Client: A cysteine sits in a loop at the site I want to cover, between an aspartate and the end of a helix. The target is a contact-dependent growth inhibition system immunity protein from Kitasatospora herbaricolor.

Target sequence: MMEYLAASYFHQDYRLESDSPIGNLGRFLENEGAAAGQELLSEIQVILSCDMSESEIREIWIETYRSAYNPGVDGITNRKWMECMAAFLASHLDGL

Starting minibinder: MPKPKSPDRSEKVMKLLIKKAIKKIDKVLKNTKDPEDIEILEEMKKRLKEFEKDEDADYSEVFNYMDKVLEYIKAIQ

The two are predicted to dock like this:
Amino acid sequence: MMEYLAASYFHQDYRLESDSPIGNLGRFLENEGAAAGQELLSEIQVILSCDMSESEIREIWIETYRSAYNPGVDGITNRKWMECMAAFLASHLDGL
Amino acid sequence: MPKPKSPDRSEKVMKLLIKKAIKKIDKVLKNTKDPEDIEILEEMKKRLKEFEKDEDADYSEVFNYMDKVLEYIKAIQ
């Protein structure tokens, strides 16, 4: 699911689709639905719970999945970005 | 959504994370003395190794299982 997120919602022109990166995640959840959101949340939770370095998480998000969004431009780590996404998804899926 | 064959990138990440989860189980096992916890951890490691070899394993099922494994580890630490 995260590869699809990066390719479809964090492509080279991702800034045109929302005012913020978390807004692009909001569009993903709205368009793809709760089941896709839960799949993504499970993937993020696994990444955050493994003993991974910042460089390993960055490699997944930037190098392997080729996201055009670099969290460093917002002064945050790739780990913090994963945490922000998990918190957003957990909050918005809870009402289901 | 049809079950598309996962792109090679997603499968590469999944296999990396399975290996990381197994390493975390082994790390926890070194300090675990309760026989019931040891049995659960060994079973979880066995299941993860089976998923790693299963070419037909459902991507979301594997991640849900890893999530449960890592949640259990947090609970016993």

How do the two meet?

Consultant: That is the target's Cys50. Binder helix 1 runs past it, from the target's Glu3 and Tyr65 to Asp51, while binder helix 3 lies along the target helix bearing Glu43, Val46 and Ser49. All structures and binding outcomes here are computed, not measured. Each candidate is compared with the baseline, the best design so far.

Client: What happens with the binder replacements L17N and N64Q?

Consultant: That candidate is a poorer predicted binder. In helix 1, Leu17 rests against the target's Val46, Ile47 and Met52, whereas polar Asn17 reaches only Val46. In helix 3, Gln64 drops the hydrogen bond Asn64 makes to target Ser42. Either loss could matter.

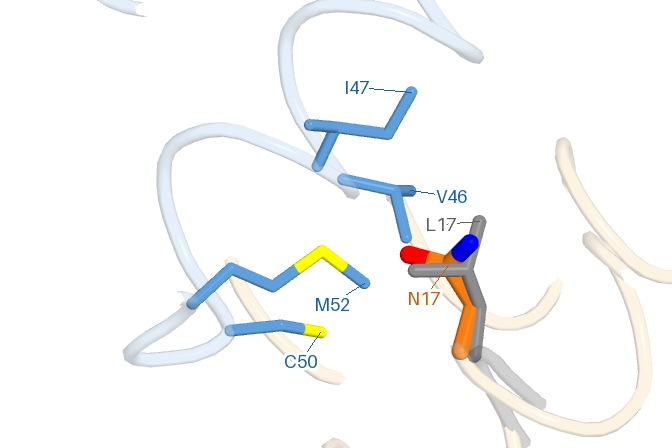
L17N beside target Val46, Ile47, Cys50 and Met52, with the old side chain gray, the new one orange and target residues blue. These views use one predicted model apiece and draw its polar contacts as dashes; a bond that most other predictions lack is treated as absent in the text.

Client: And L16M with L17P?

Consultant: It is predicted to bind far more weakly. No reliable arrangement of the complex emerges, so there are no new contacts to read. Binder Leu16 only grazes target Met52; the likelier culprit is proline, which removes Leu17's packing and tends to break helices.

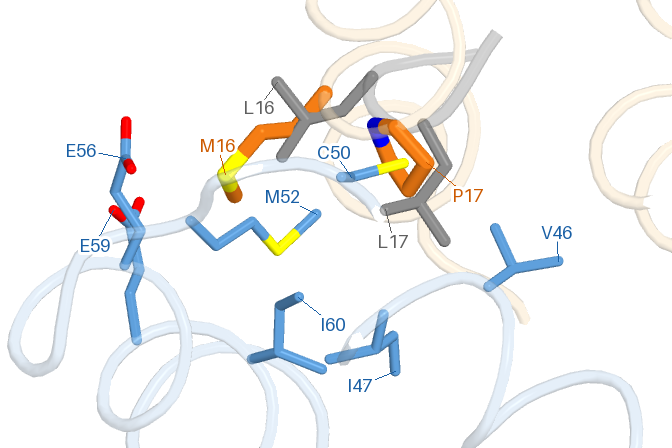
L17P and L16M near target Val46, Ile47, Met52 and Ile60.

Client: What about F63L and L70K in helix 3?

Consultant: They give a much poorer predicted binder. Leu63 still meets the target's Glu43 and Val46, as Phe63 does, but Lys70 keeps only Ser49 and loses Leu70's contact with Val46. Binder Lys24 also lets go of target Ser49 and Asp51. Thinner hydrophobic cover over Val46 may be responsible.

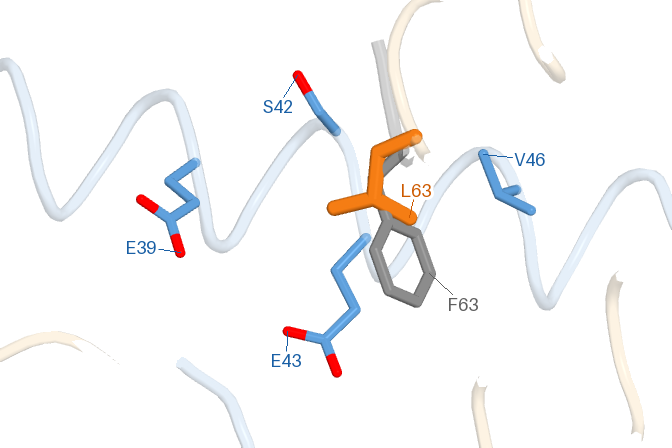
F63L beside target Glu39, Ser42, Glu43 and Val46.

Client: How do P7T and F63Y fare?

Consultant: This candidate is predicted to bind more tightly and becomes the baseline. Tyr63 lies against target Glu43 and Val46 just as phenylalanine does, and Thr7, in the binder's opening loop, touches target Glu3 less than proline does. A ring with a polar tip plausibly suits that mixed surface, but the contacts do not explain the gain or assign it to either replacement.

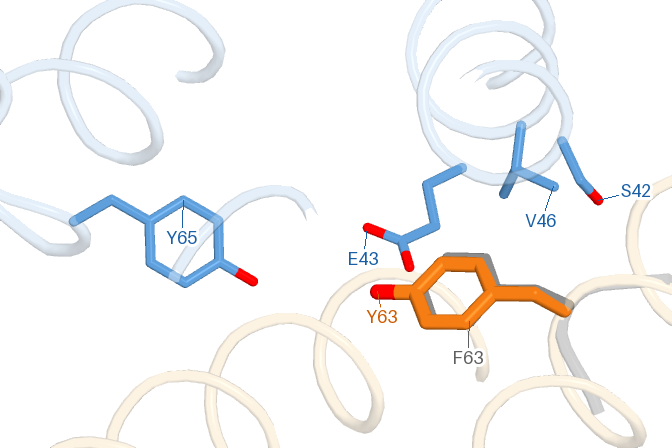
F63Y with target Ser42, Glu43, Val46 and Tyr65.

Client: Suppose we make K20E, Y63R, D67E and L70M.

Consultant: The result is a far poorer predicted binder. In helix 1, Lys20 forms a salt bridge with target Glu56 and a hydrogen bond to the Asp51 backbone; Glu20 loses both and puts like charges together. Arg63 gains salt bridges to target Glu39 and Glu43, and Glu67 hydrogen-bonds to Ser42, but Arg63 and Met70 both leave Val46. The new polar contacts apparently cannot cover the losses.

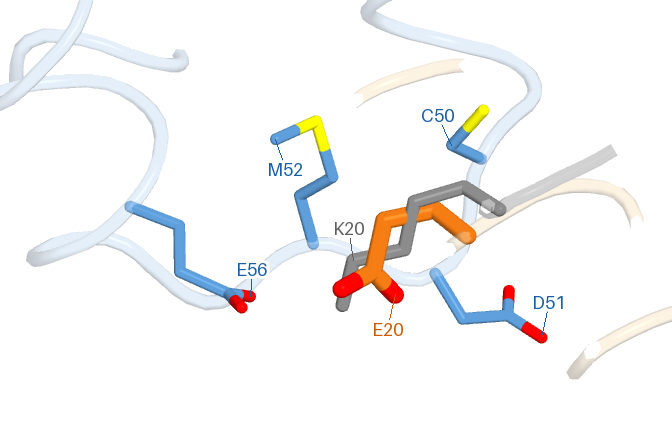
K20E facing target Cys50, Asp51, Met52 and Glu56.

Client: What of K5R, L16A, K24R and M66N?

Consultant: Together they are predicted to bind much more weakly. Arg24 keeps the charge yet only brushes target Ser49 and Asp51, losing Lys24's backbone hydrogen bond and salt bridge. Asn66 still touches target Val46, though with a polar group, and binder Leu70 slips off that valine. Ala16 gives up faint contacts, and position 5 has no steady ones either way. The blame cannot be divided.

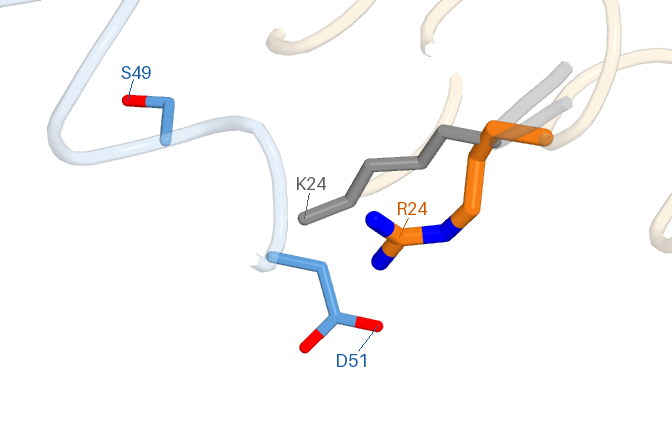
K24R next to target Ser49 and Asp51.

Client: And K5P, R9K, A21T and N64R?

Consultant: Predicted binding is about the same, so the baseline stays. In helix 1, Lys9 keeps Arg9's packing on target Glu3, Thr64 and Tyr65 without crowding the like-charged Arg66. Pro5 stays clear of the target, and Thr21, like alanine, skims Cys50. Arg64 loses the hydrogen bond to target Ser42, which suggests that bond is dispensable.

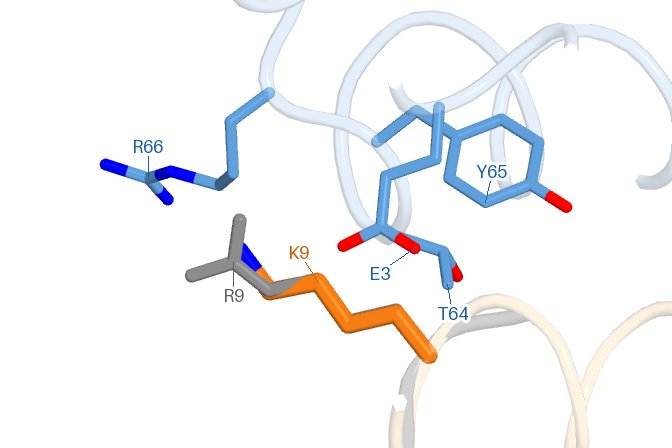
R9K among target Glu3, Thr64, Tyr65 and Arg66.

Client: What if R9K comes with only L48V?

Consultant: Again the prediction is essentially unchanged, and neither is kept. Position 48, in binder helix 2, has no lasting target contact as leucine or valine. Lys9 behaves as before, so easing the repulsion from target Arg66 seems to buy little.

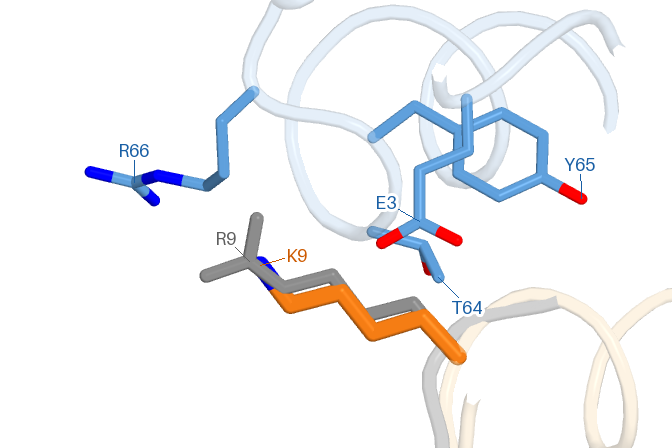
R9K with target Glu3, Thr64, Tyr65 and Arg66.

Client: How about A21F and Y63I?

Consultant: That pair makes a poorer predicted binder. Phe21 reaches target Val46 and Cys50, and Ile63 touches Ser42 as well as Glu43 and Val46. However, binder Ser10 loses its hydrogen bond to target Glu3, and Lys24 its salt bridge to Asp51. The altered shapes may shift the binder enough to spoil those pairings.

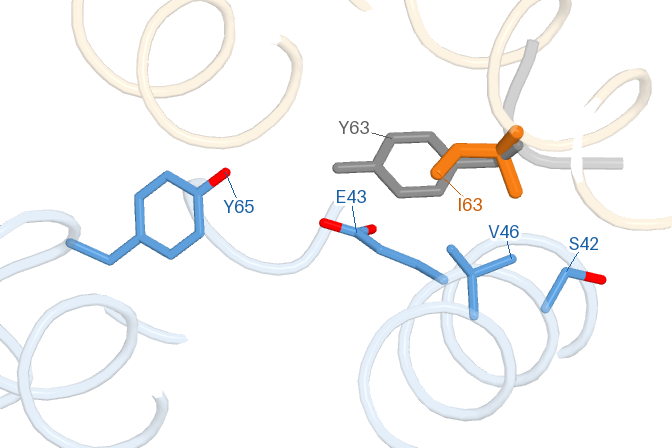
Y63I against target Ser42, Glu43, Val46 and Tyr65.

Client: What do K27H and D67Q do?

Consultant: They leave predicted binding about level and are not carried forward. Gln67 hydrogen-bonds to target Ser42 and Gln45, which Asp67 scarcely reaches. Meanwhile His27 gives up Lys27's salt bridge to target Asp51, and binder Lys24 loses its bond to the Ser49 backbone. Gains and losses may cancel.

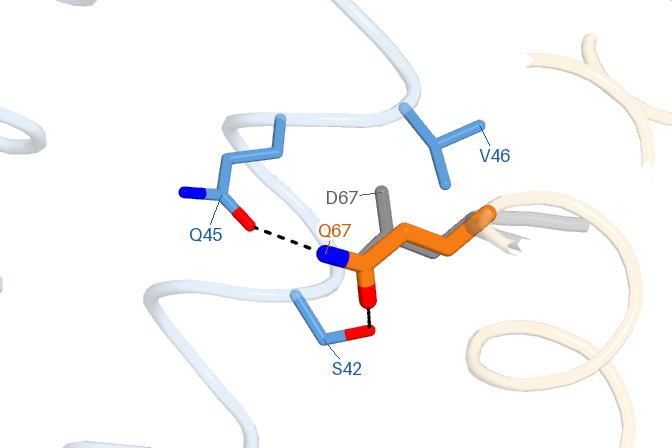
D67Q near target Ser42, Gln45 and Val46.

Client: And T7Y, R9D, L70I and K74T?

Consultant: This one is predicted to bind more weakly. Asp9 still lies on target Thr64 and Tyr65 but brings a negative charge close to Glu3, which Tyr7, like threonine, hardly touches. In helix 3, Ile70 loses target Val46 and Thr74 drops Lys74's hydrogen bond to Ser49. Repulsion and shorter reach could both contribute.

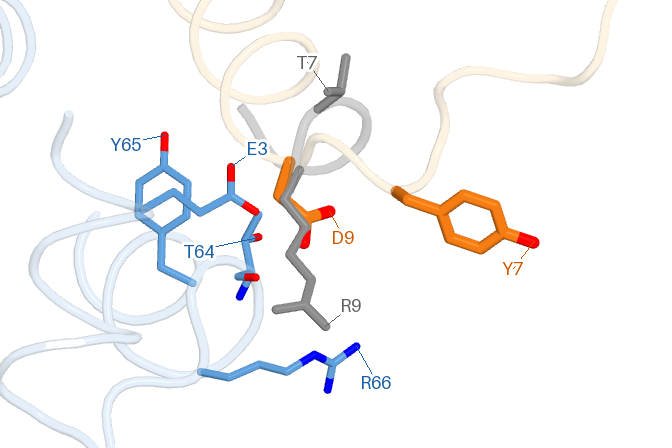
R9D and T7Y near target Glu3, Thr64, Tyr65 and Arg66.

Client: What about V13K with Y63R?

Consultant: It is a much poorer predicted binder, and its placement on the target is uncertain. Val13, in helix 1, normally nestles against target Ile60, Thr64 and Tyr65, where a long charged chain probably fits badly. Arg63 also appears in an earlier much poorer candidate, so it may share the blame.

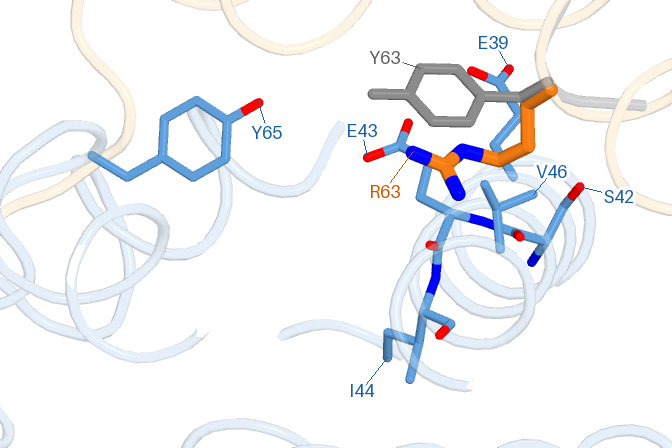
Y63R, laid onto the baseline's pose, near target Glu39, Glu43 and Val46.

Client: How does S10T, L17M, K20D and K74I turn out?

Consultant: The combination is predicted to bind far more weakly. With no dependable model of the complex, I can only infer why. Asp20 would bring an acid toward target Glu56, Ile74 cannot hydrogen-bond through its side chain to Ser49, and the milder changes disturb Ser10's partner Glu3 or Leu17's hydrophobic patch on the target in unknown ways.

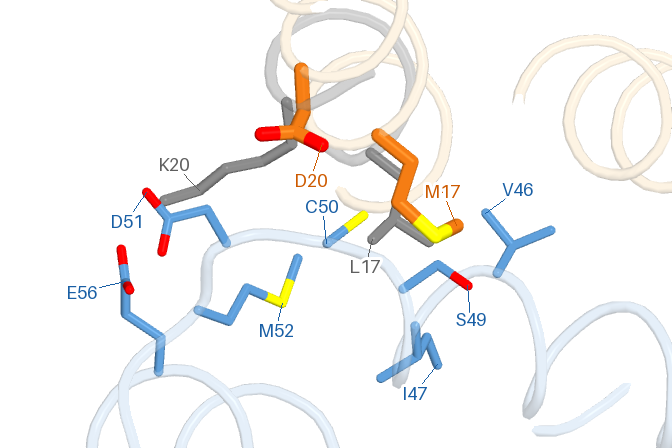
L17M and K20D near target Val46, Ile47, Asp51, Met52 and Glu56.

Client: And L17E with K20R?

Consultant: That is also a far poorer predicted binder, without a trustworthy bound structure. Arg20 preserves the positive charge, while Glu17 would press a carboxylate into target Val46, Ile47 and Met52. Burying that charge is the likelier problem, though arginine is not tested alone.

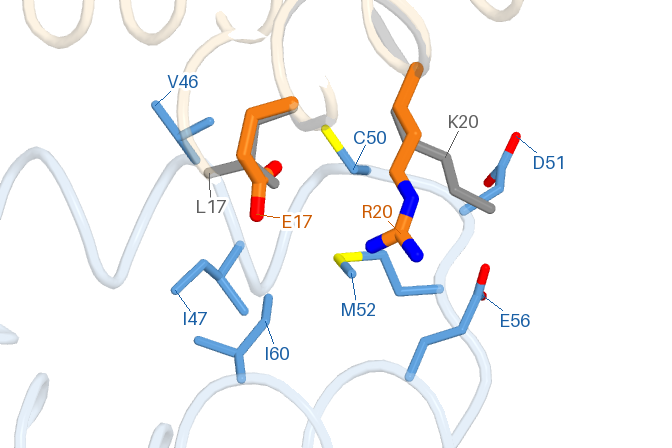
K20R and L17E, laid onto the baseline's pose, near target Val46, Ile47, Met52 and Glu56.

Client: What comes of P4R, Y59T, S60A and V69A?

Consultant: They make a better predicted binder, and all four enter the baseline. In helix 3, Ala60 rests on target Glu39 as serine does, and Thr59 just reaches Glu43; Arg4 and Ala69 make no steady contact. Binder Asp67 now meets target Ser42, while Asn64 loses its bond there. These small shifts do not clearly explain the gain, although alanine at 60 might steady the helix.

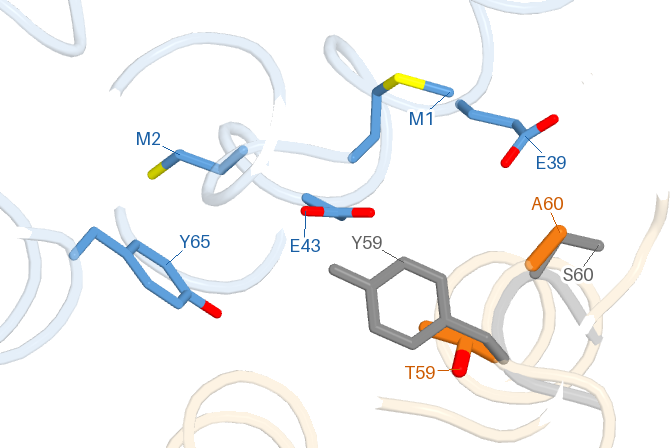
S60A and Y59T near target Glu39, Glu43 and Tyr65.

Client: What about L17F, K27M, M66F and L70R?

Consultant: That candidate is predicted to bind much more weakly. Phe17 keeps leucine's partners and adds target Cys50, but Phe66 and Arg70 both come away from Val46. Met27 and the unchanged Lys24 lose the binder's salt bridges to target Asp51. A larger residue at 17 apparently does not make up for this.

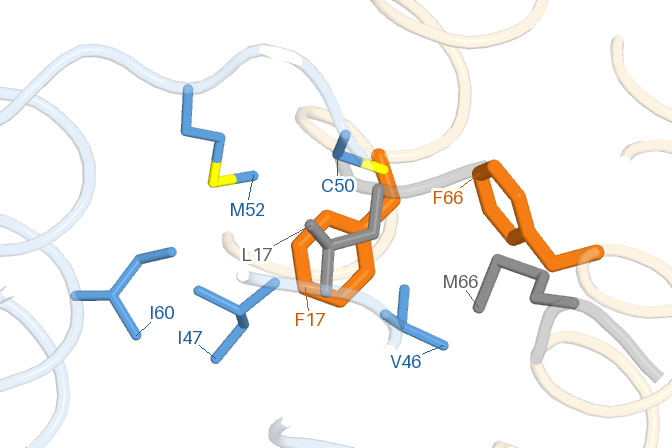
L17F and M66F around target Val46, Ile47, Cys50 and Met52.

Client: Which design is best overall?

Consultant: The one carrying P4R, P7T, Y59T, S60A, F63Y and V69A. It is a better predicted binder than the start, with a confidently modelled interface.

Final sequence: MPKRKSTDRSEKVMKLLIKKAIKKIDKVLKNTKDPEDIEILEEMKKRLKEFEKDEDADTAEVYNYMDKALEYIKAIQ

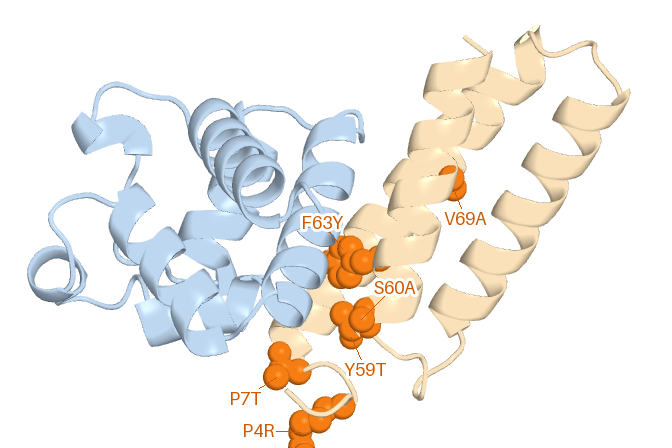
The final complex, with the target pale blue, the binder pale orange and side chains that differ from the start as orange spheres.

Client: So what does this target want from a binder?

Consultant: Because replacements come in groups, single-position lessons remain inferences. The predictions favor a hydrophobic center: binder Leu17 on target Val46, Ile47 and Met52, Val13 against Ile60, Thr64 and Tyr65, and Met66, Leu70 and an aromatic residue at 63 covering Val46.

Around it, they favor lysines at binder positions 20 and 24 for target Glu56 and Asp51, Lys74 for Ser49, and Ser10 with arginine or lysine at 9 near Glu3. Binder positions 27, 64 and 67 look more forgiving. They disfavor acids at 9 and 20, charge at 13, polar residues or proline at 17, and anything that uncovers the target's Val46, even in exchange for new salt bridges.